# Minibinder design against a bacterial NAD(P)-binding domain-containing protein

A lone phenylalanine marks this site on a bacterial NAD(P)-binding domain-containing protein, projecting from a β-strand with helices on either side. Nothing here is measured in a laboratory: both the structures and the effect of each change are computed predictions.

Target sequence: MGGQADQAALNIVASMQKQHVKRLIFITSIGIYDEIPGKFGEWNNQMIGESLEPYRQAAATIEASDLDYTILRPAWLTDKNEVDYETTQKGEPFKGTEVSRKSVADYVTNIISNPETDVRASVGLDKPGTNGDKPSFY

Starting binder, 66 residues: MRVYKNGKLVPVDDDLEELKELLEDIEVGDVYAIDLDGRNVIVIPEFYYDYDIEVDEDGNAVPVEV

This is the structural model for those sequences.
Amino acid sequence: MGGQADQAALNIVASMQKQHVKRLIFITSIGIYDEIPGKFGEWNNQMIGESLEPYRQAAATIEASDLDYTILRPAWLTDKNEVDYETTQKGEPFKGTEVSRKSVADYVTNIISNPETDVRASVGLDKPGTNGDKPSFY
Amino acid sequence: MRVYKNGKLVPVDDDLEELKELLEDIEVGDVYAIDLDGRNVIVIPEFYYDYDIEVDEDGNAVPVEV
């Protein structure tokens, strides 16, 4: 459960370097930097903390590479038909508990279209106003 | 633009809305290679399987499951 993530990250980085393909968008999860404060951080760790270590290692592998990466850390995903999100950078406390799949797709499409945006960055995504101890649907 | 999903070409015109719709349904284990304006971008939602990157005869990145 997630053990393949660290091995897959090593393989993809090496393969991309060999082929001179530099742009990588890795979509992972909140919590890989212990960036979630308070009760939401505690809840998130109880729910998925066991799964985070391979993704933490995958992110570290990507960050150590020379790839033009963006690591994307969405909050808990919803299927709401909306585009509504805010970003946080690595080193900032993560905020809201939820974000729609449509919002994540919108963000990814935007950075593909704007190639200098968030290069070598780790970006958290959440819907403003969803701060709380856990996502509304738990 | 040219989009490969897990090594298979996906018919997406130069329409960013179609790309958004595709990415809304992204699943664990998918690997996308997107060539937009000659730039190859790899999108990975969560690593689950091993992939290599190959390049086809037109210069497009193609994810290949190992």

The binder's third strand pairs with the target strand, Ile42 and Ile44 forming backbone hydrogen bonds to target Arg23, Ile25 and Ile27. On one side, binder helix 1 lies against the target helix bearing Ala105, Val108 and Ile112. On the other, binder Phe47 reaches target Phe26, while binder strand 4 follows target Ile12, Ser15 and Gln19.

Each mutant is built on the running best, initially the starting binder. All substitutions are in the binder.

## 1. E24S and F47Y

Glu24 in helix 1 touches target Lys102 and Ala105; loop residue Phe47 nestles among target Ala8, Ile12, Phe26 and their neighbours. Introducing E24S and F47Y is predicted to leave binding intact, and neither is kept. Ser24 retains Lys102, while Tyr47 lies against target Met1, Ala5, Pro54 and Tyr55, perhaps trading one surface for another.

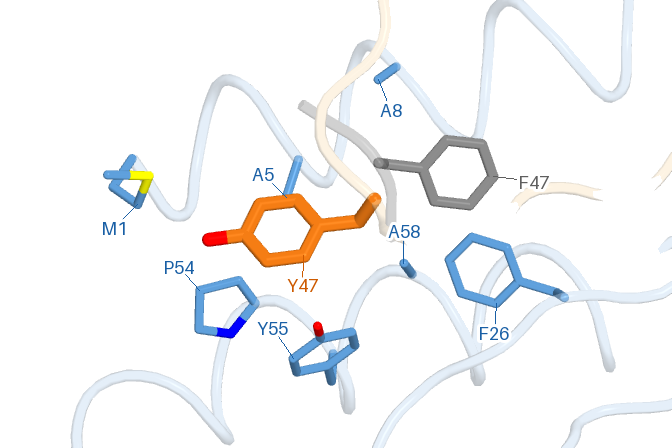
F47Y, with the old side chain gray, the new one orange and target residues including Phe26 and Tyr55 blue. In every panel, a dashed line is a polar contact in that particular model; the description keeps to bonds found in a majority of the models.

## 2. D35N and Y48R

Asp35 in strand 2 makes no lasting target contact, and loop residue Tyr48 grazes target Gln4. With D35N and Y48R in place, predicted binding is stronger than for the running best, and both carry forward. Asn35 stays clear of the target and Arg48 only brushes target Gly3. The benefit may be indirect, since binder Glu46 gains a backbone hydrogen bond to target Ile27, extending the strand pairing.

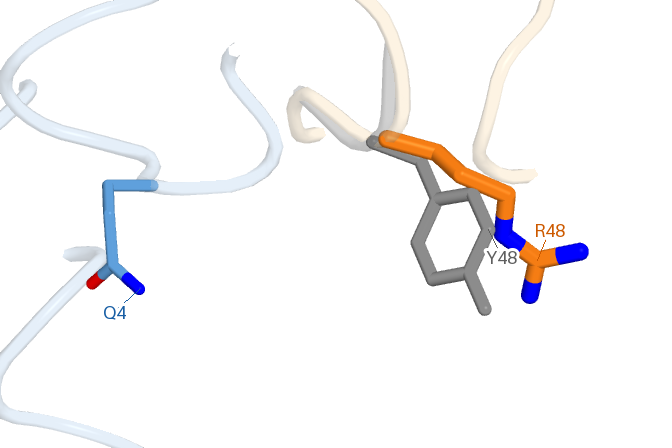
Y48R beside target Gln4.

## 3. D25E and V55I

Asp25 in helix 1 is outside the interface; Val55 in strand 4 rests on target Gln19. The binder bearing D25E and V55I is modelled to stick about as well as the running best, which stays. Ile55 keeps Gln19, and Glu25 remains uninvolved. A new hydrogen bond from binder Ile53's backbone to Gln19 may offset lost contact between binder Ala61 and target Val21.

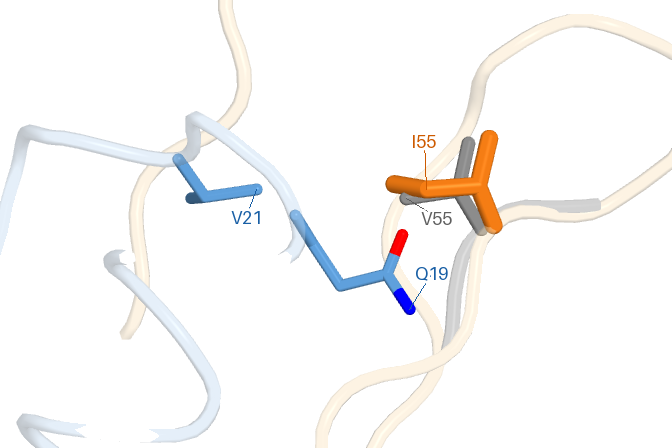
V55I with target Gln19 and Val21.

## 4. L23S and D52E

Leu23 in helix 1 covers target Ala105 and Val108, while Asp52 in strand 4 skims target Ile12 and Ser15. L23S with D52E is expected to lower affinity sharply, and both are dropped. Ser23 reaches only Ala105, Glu52 meets Ser15, and binder Glu46 loses its backbone bond. Small, polar serine probably leaves a hydrophobic patch uncovered, though D52E may share the blame.

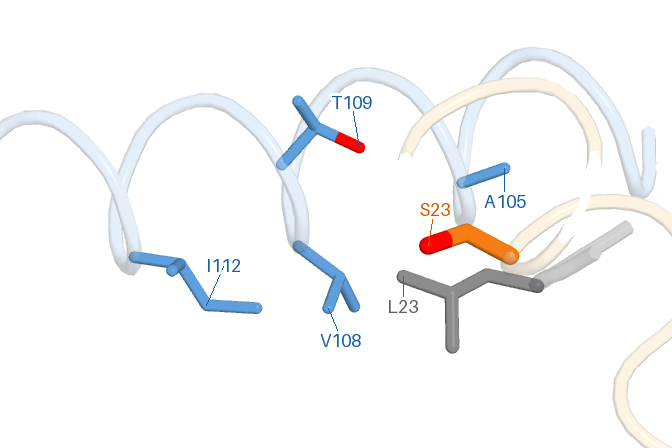
L23S with target Ala105, Val108, Thr109 and Ile112.

## 5. L36E and I44V

Leu36 in strand 2 touches target Ile112; Ile44 in strand 3 contacts target Ile12, Leu24 and Phe26. Carrying L36E and I44V, the binder is predicted to attach with about equal firmness, so the running best stands. Glu36 leaves the interface. Val44 gives up Ile12 and Leu24 but keeps Phe26 and its backbone hydrogen bonds, which may be what matters most here.

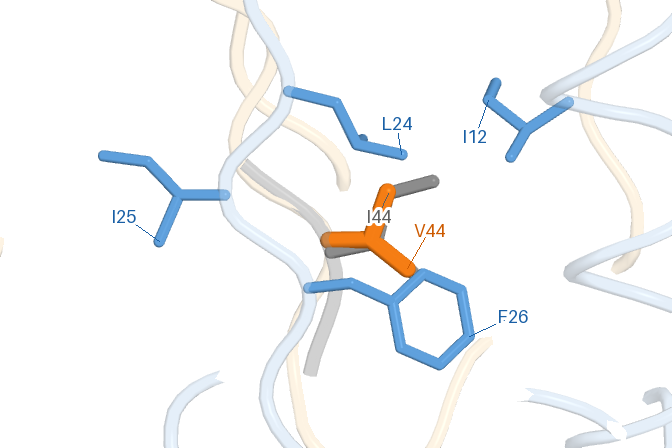
I44V with target Ile12, Leu24, Ile25 and Phe26.

## 6. F47I and I53Q

Phe47 occupies the hydrophobic patch around target Phe26. Ile53 in strand 4 touches target Ile12, and its backbone bonds to target Ser15. With F47I and I53Q, the modelled interaction is strongly disfavoured, and the mutant is discarded. The binder shifts, Ile47 merely grazes target Ile27, Thr28 and Tyr55, and Gln53 disengages. Both positions appear to lose hydrophobic anchoring, and their shares cannot be separated.

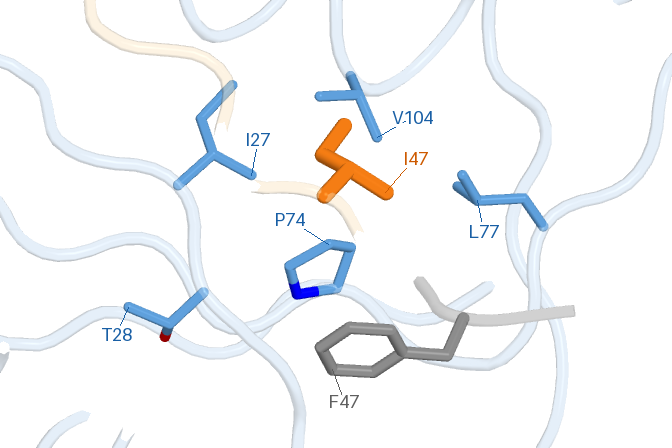
F47I, with the old binder laid onto the new pose, near target Ile27 and Thr28.

## 7. R39L and D52E

Arg39 in strand 3 leans on target Pro115, and Asp52 lightly touches target Ile12 and Ser15. Introducing R39L and D52E is predicted to lower binding, so neither is kept. Leu39 retains Pro115 and Glu52 reaches Ser15, but binder Leu36 loses target Ile112 and binder Glu46 its backbone bond. D52E also appears in mutant 4, making it a suspect, although it is not isolated.

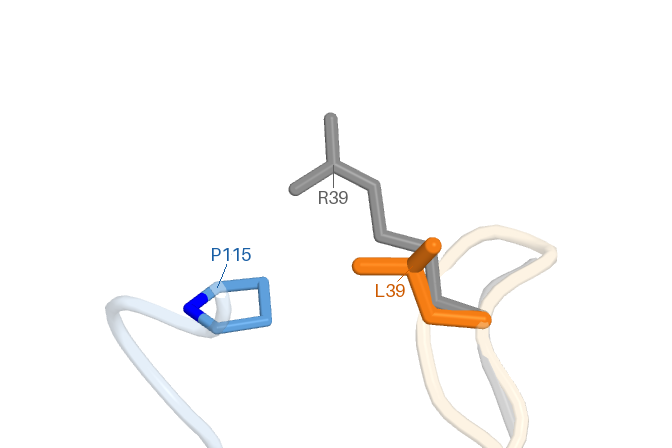
R39L beside target Pro115.

## 8. L19F and V41Y

Leu19 in helix 1 brushes target Thr109 and Ile112; Val41 in strand 3 sits among target Arg23, Ile25 and Ile112. With L19F and V41Y in place, computed binding is far weaker than for the running best, which stays. Phe19 packs more closely, and Tyr41 bonds to the Ile112 backbone but loses Ile25. Binder Glu46 again loses its backbone bond. Two added rings around Ile112 may crowd the strand pairing.

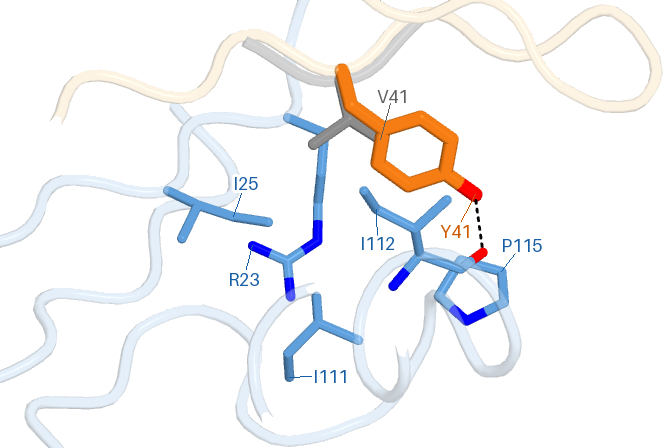
V41Y with target Arg23, Ile25, Ile112 and Pro115.

## 9. L23F and V55L

Leu23 lies on target Ala105 and Val108, and Val55 on target Gln19. The binder bearing L23F and V55L is predicted to stick about as well as the running best and is not adopted. Phe23 keeps both partners and adds target Ile112, while Leu55 loosens its contact with Gln19. Taken with mutant 4, this suggests position 23 needs hydrophobic bulk but accepts different shapes.

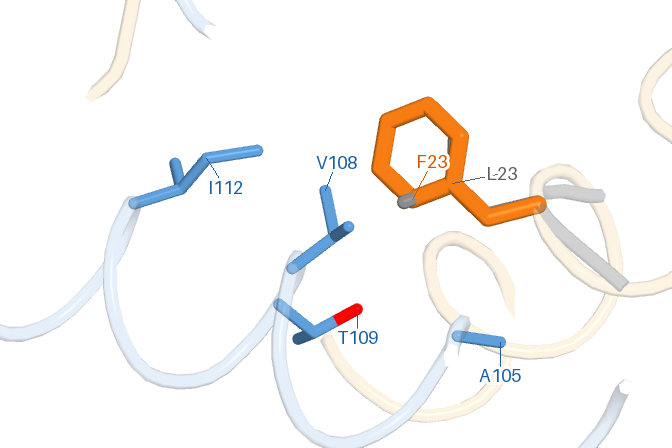
L23F with target Ala105, Val108, Thr109 and Ile112.

## 10. L16P and Y51F

Leu16 in helix 1 contacts target Thr109, and Tyr51 in strand 4 grazes target Ile12. L16P with Y51F is expected to lower affinity, and both are dropped. Phe51 settles onto Ile12, but Pro16 scarcely reaches Thr109, and the binder's strands lose packing against target Val108 and Ile112. Proline, lacking an amide hydrogen, plausibly distorts the helix and its surroundings.

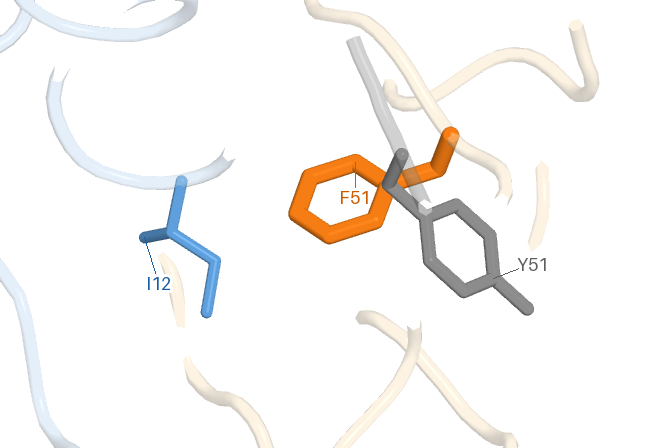
Y51F beside target Ile12.

## 11. L19I and E24D

Leu19 skims target Thr109 and Ile112, while Glu24 rests against target Lys102. Carrying L19I and E24D, the binder is predicted to attach less firmly, so the running best stands. Asp24 gains a salt bridge and a hydrogen bond with Lys102, which does not explain the decline. Ile19 remains peripheral, and binder Val41 loses Ile112. Both new residues are poorer helix formers, a possible cause.

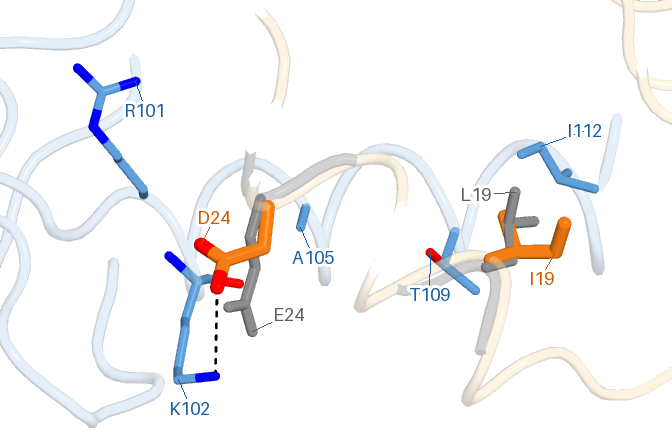
E24D and L19I with target Lys102, Thr109 and Ile112.

## 12. P45N and R48E

Pro45 in strand 3 just reaches target Ile27, as Arg48 does target Gly3. With P45N and R48E, the modelled interaction is strongly favoured, and this mutant becomes the running best. Asn45 packs against Ile27, Glu48 has no lasting partner, and binder Phe47's backbone gains a hydrogen bond to target Tyr55. Removing proline may let the strand end and loop settle, though the charge reversal could also contribute.

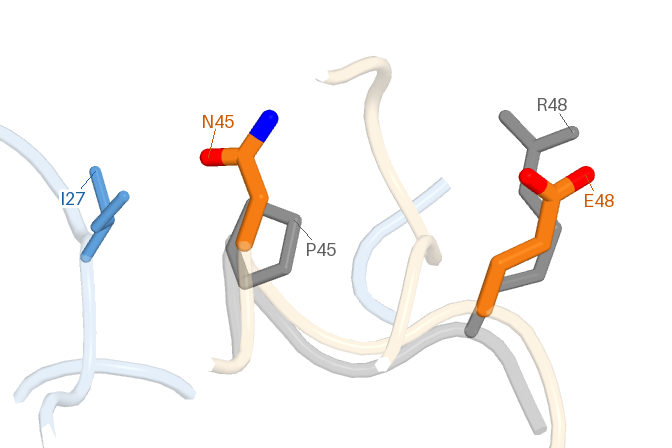
R48E and P45N with target Ile27.

## 13. D52V and V55I

Asp52 brushes target Ser15, and Val55 contacts target Gln19. Introducing D52V and V55I is predicted to raise binding, and both carry forward. Val52 now rests on Ser15, while Ile55 keeps Gln19. Because V55I brings no evident gain in mutant 3, D52V is the likelier contributor, perhaps by removing a charge beside the target helix.

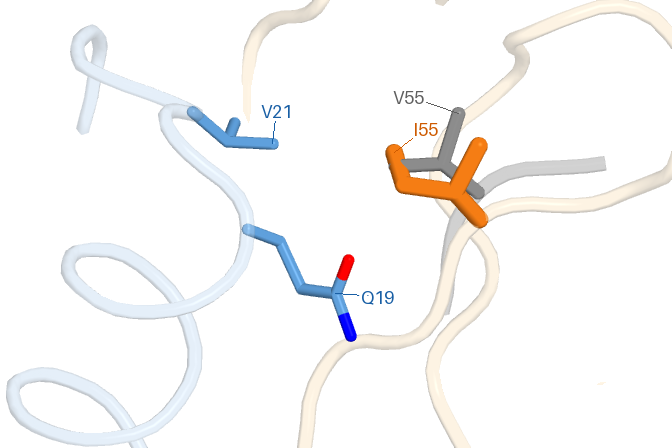
V55I beside target Gln19 and Val21.

## 14. F47L and E54N

Phe47 touches target Ala5, Ala8, Ala9, Phe26 and Tyr55; Glu54 in strand 4 grazes target Gln19. With F47L and E54N in place, predicted binding is weaker than for the running best, which stays. Leu47 loses Ala8, Ala9 and the backbone bond to Tyr55. Asn54 skims target Ser15, from which binder Val52 and Ile53 detach. Either the missing ring or a disturbed strand 4 could be responsible.

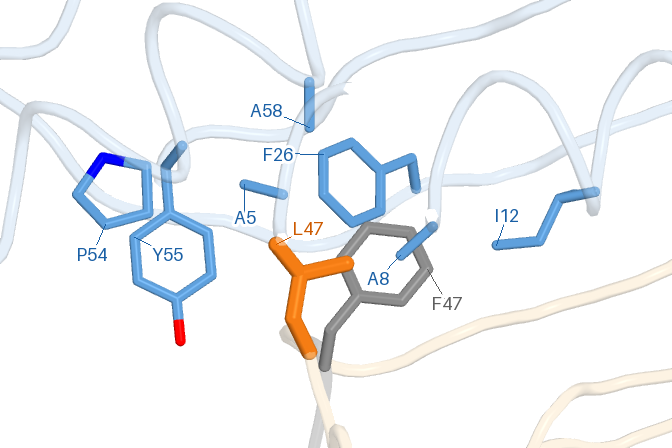
F47L with target Ala5, Ala8, Phe26 and Tyr55.

## 15. F47M and I53H

Phe47 spans target Phe26, Tyr55 and nearby alanines, while Ile53 covers target Ile12 and Met16. The binder bearing F47M and I53H is modelled to stick far worse than the running best and is discarded. Met47 keeps Phe26 but loses target Ala5 and Tyr55. His53 hardly reaches Ile12 and lacks the backbone bond to target Ser15. As in mutant 6, two anchors seem to weaken together.

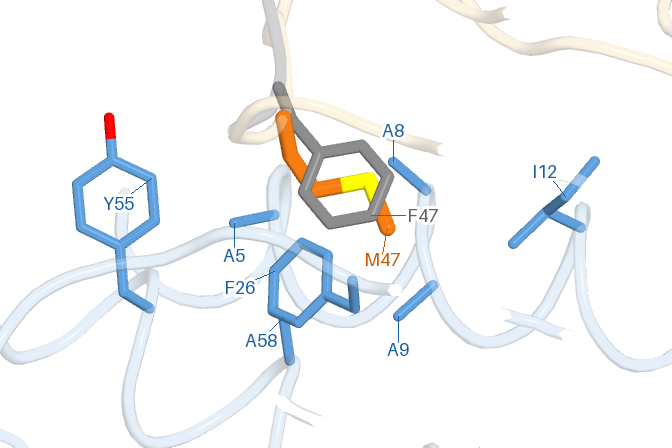
F47M with target Ala8, Ala9, Phe26 and Tyr55.

## 16. E24L and V52A

Glu24 lies against target Arg101 and Lys102, and Val52 against target Ser15. E24L with V52A is expected to leave affinity intact, and neither is kept. Leu24 holds the same partners, suggesting that the charge is dispensable. Ala52 only brushes Ser15, so being uncharged may matter more than packing at that position.

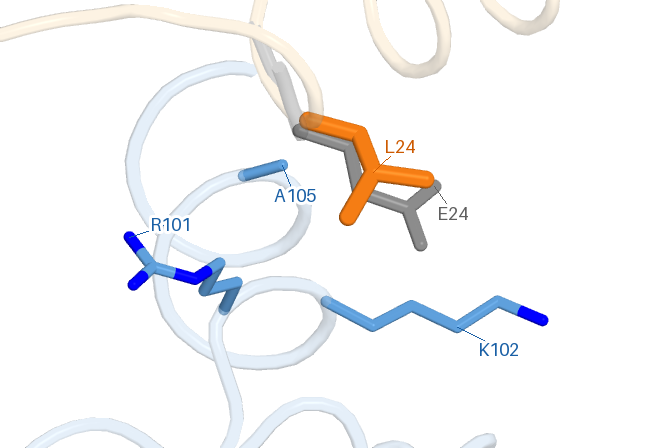
E24L with target Arg101, Lys102 and Ala105.

## 17. I44F and D50Y

Ile44 fits among target Ile12, Leu24 and Phe26; loop residue Asp50 skims target Gln7, Ala8 and Asn11. Carrying I44F and D50Y, the binder is predicted to attach far less firmly, and both are dropped. Phe44 keeps its backbone bonds but packs only against Phe26, and Tyr50 grazes Ala8. The binder shifts, and its Phe47 loses target Ala5, Ala9 and Phe26. The ring at 44 may displace that anchor.

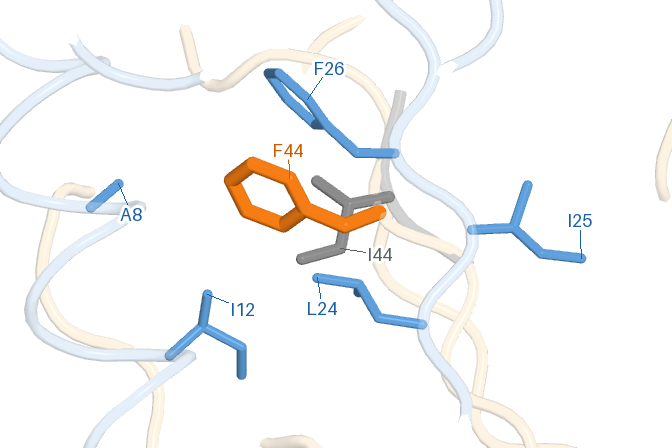
I44F with target Ile12, Leu24 and Phe26.

## 18. L19I and E54D

Leu19 lightly touches target Thr109 and Ile112, as Glu54 does target Gln19. With L19I and E54D, the computed interaction is strongly disfavoured, and neither is kept. Ile19 grazes only Ile112. Asp54 hydrogen-bonds to target Ser15, which loses its contact with binder Val52 and its bond to binder Ile53. This echoes mutant 14, suggesting that shorter polar residues at 54 compete for Ser15, though L19I may add to the cost.

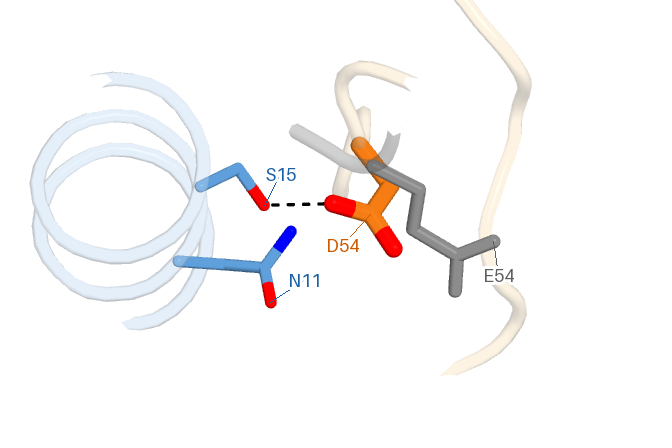
E54D, with the old binder laid onto the new pose, near target Asn11 and Ser15.

## The overall best design

Mutant 13 is the overall best, carrying D35N, P45N, Y48E (by way of arginine), D52V and V55I. Its predicted binding is far better than the starting binder's, and its interface is modelled with confidence.

Final sequence: MRVYKNGKLVPVDDDLEELKELLEDIEVGDVYAINLDGRNVIVINEFEYDYVIEIDEDGNAVPVEV

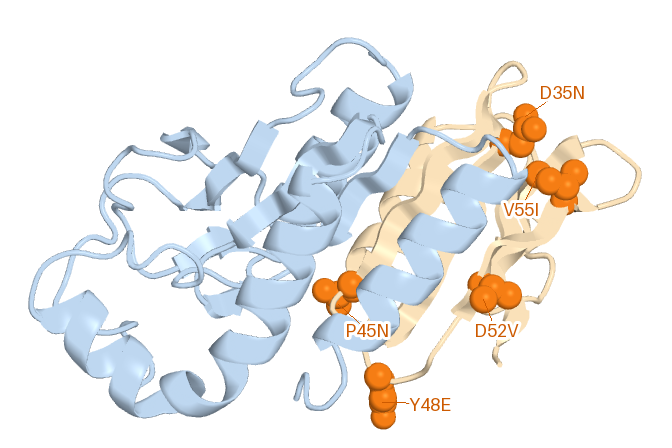
The final complex, with the target pale blue, the binder pale orange and side chains that differ from the start as orange spheres.

## What this target wants from a binder

The predictions favour a binder strand paired with target Arg23 through Ile27, with compact hydrophobic side chains at binder positions 41 to 44 and backbone bonding extended to Glu46. Asparagine at 45 together with glutamate at 48 gives the largest predicted gain.

On one flank, they favour an aromatic residue at binder position 47 near target Phe26 and Tyr55, isoleucine at 53 over target Ile12 and Met16, an uncharged residue at 52 and glutamate at 54. On the other, they favour leucine or phenylalanine at binder position 23 against target Ala105 and Val108. Binder positions 24 and 55 appear more tolerant.

Since all substitutions come in pairs, the warnings are inferences. The predictions argue against rings at binder positions 41 and 44, proline at 16, polar residues at 23 and 53, replacing Leu19 and shortening Glu54. In these models, a new side-chain hydrogen bond or salt bridge is no reliable substitute for backbone pairing and hydrophobic fit.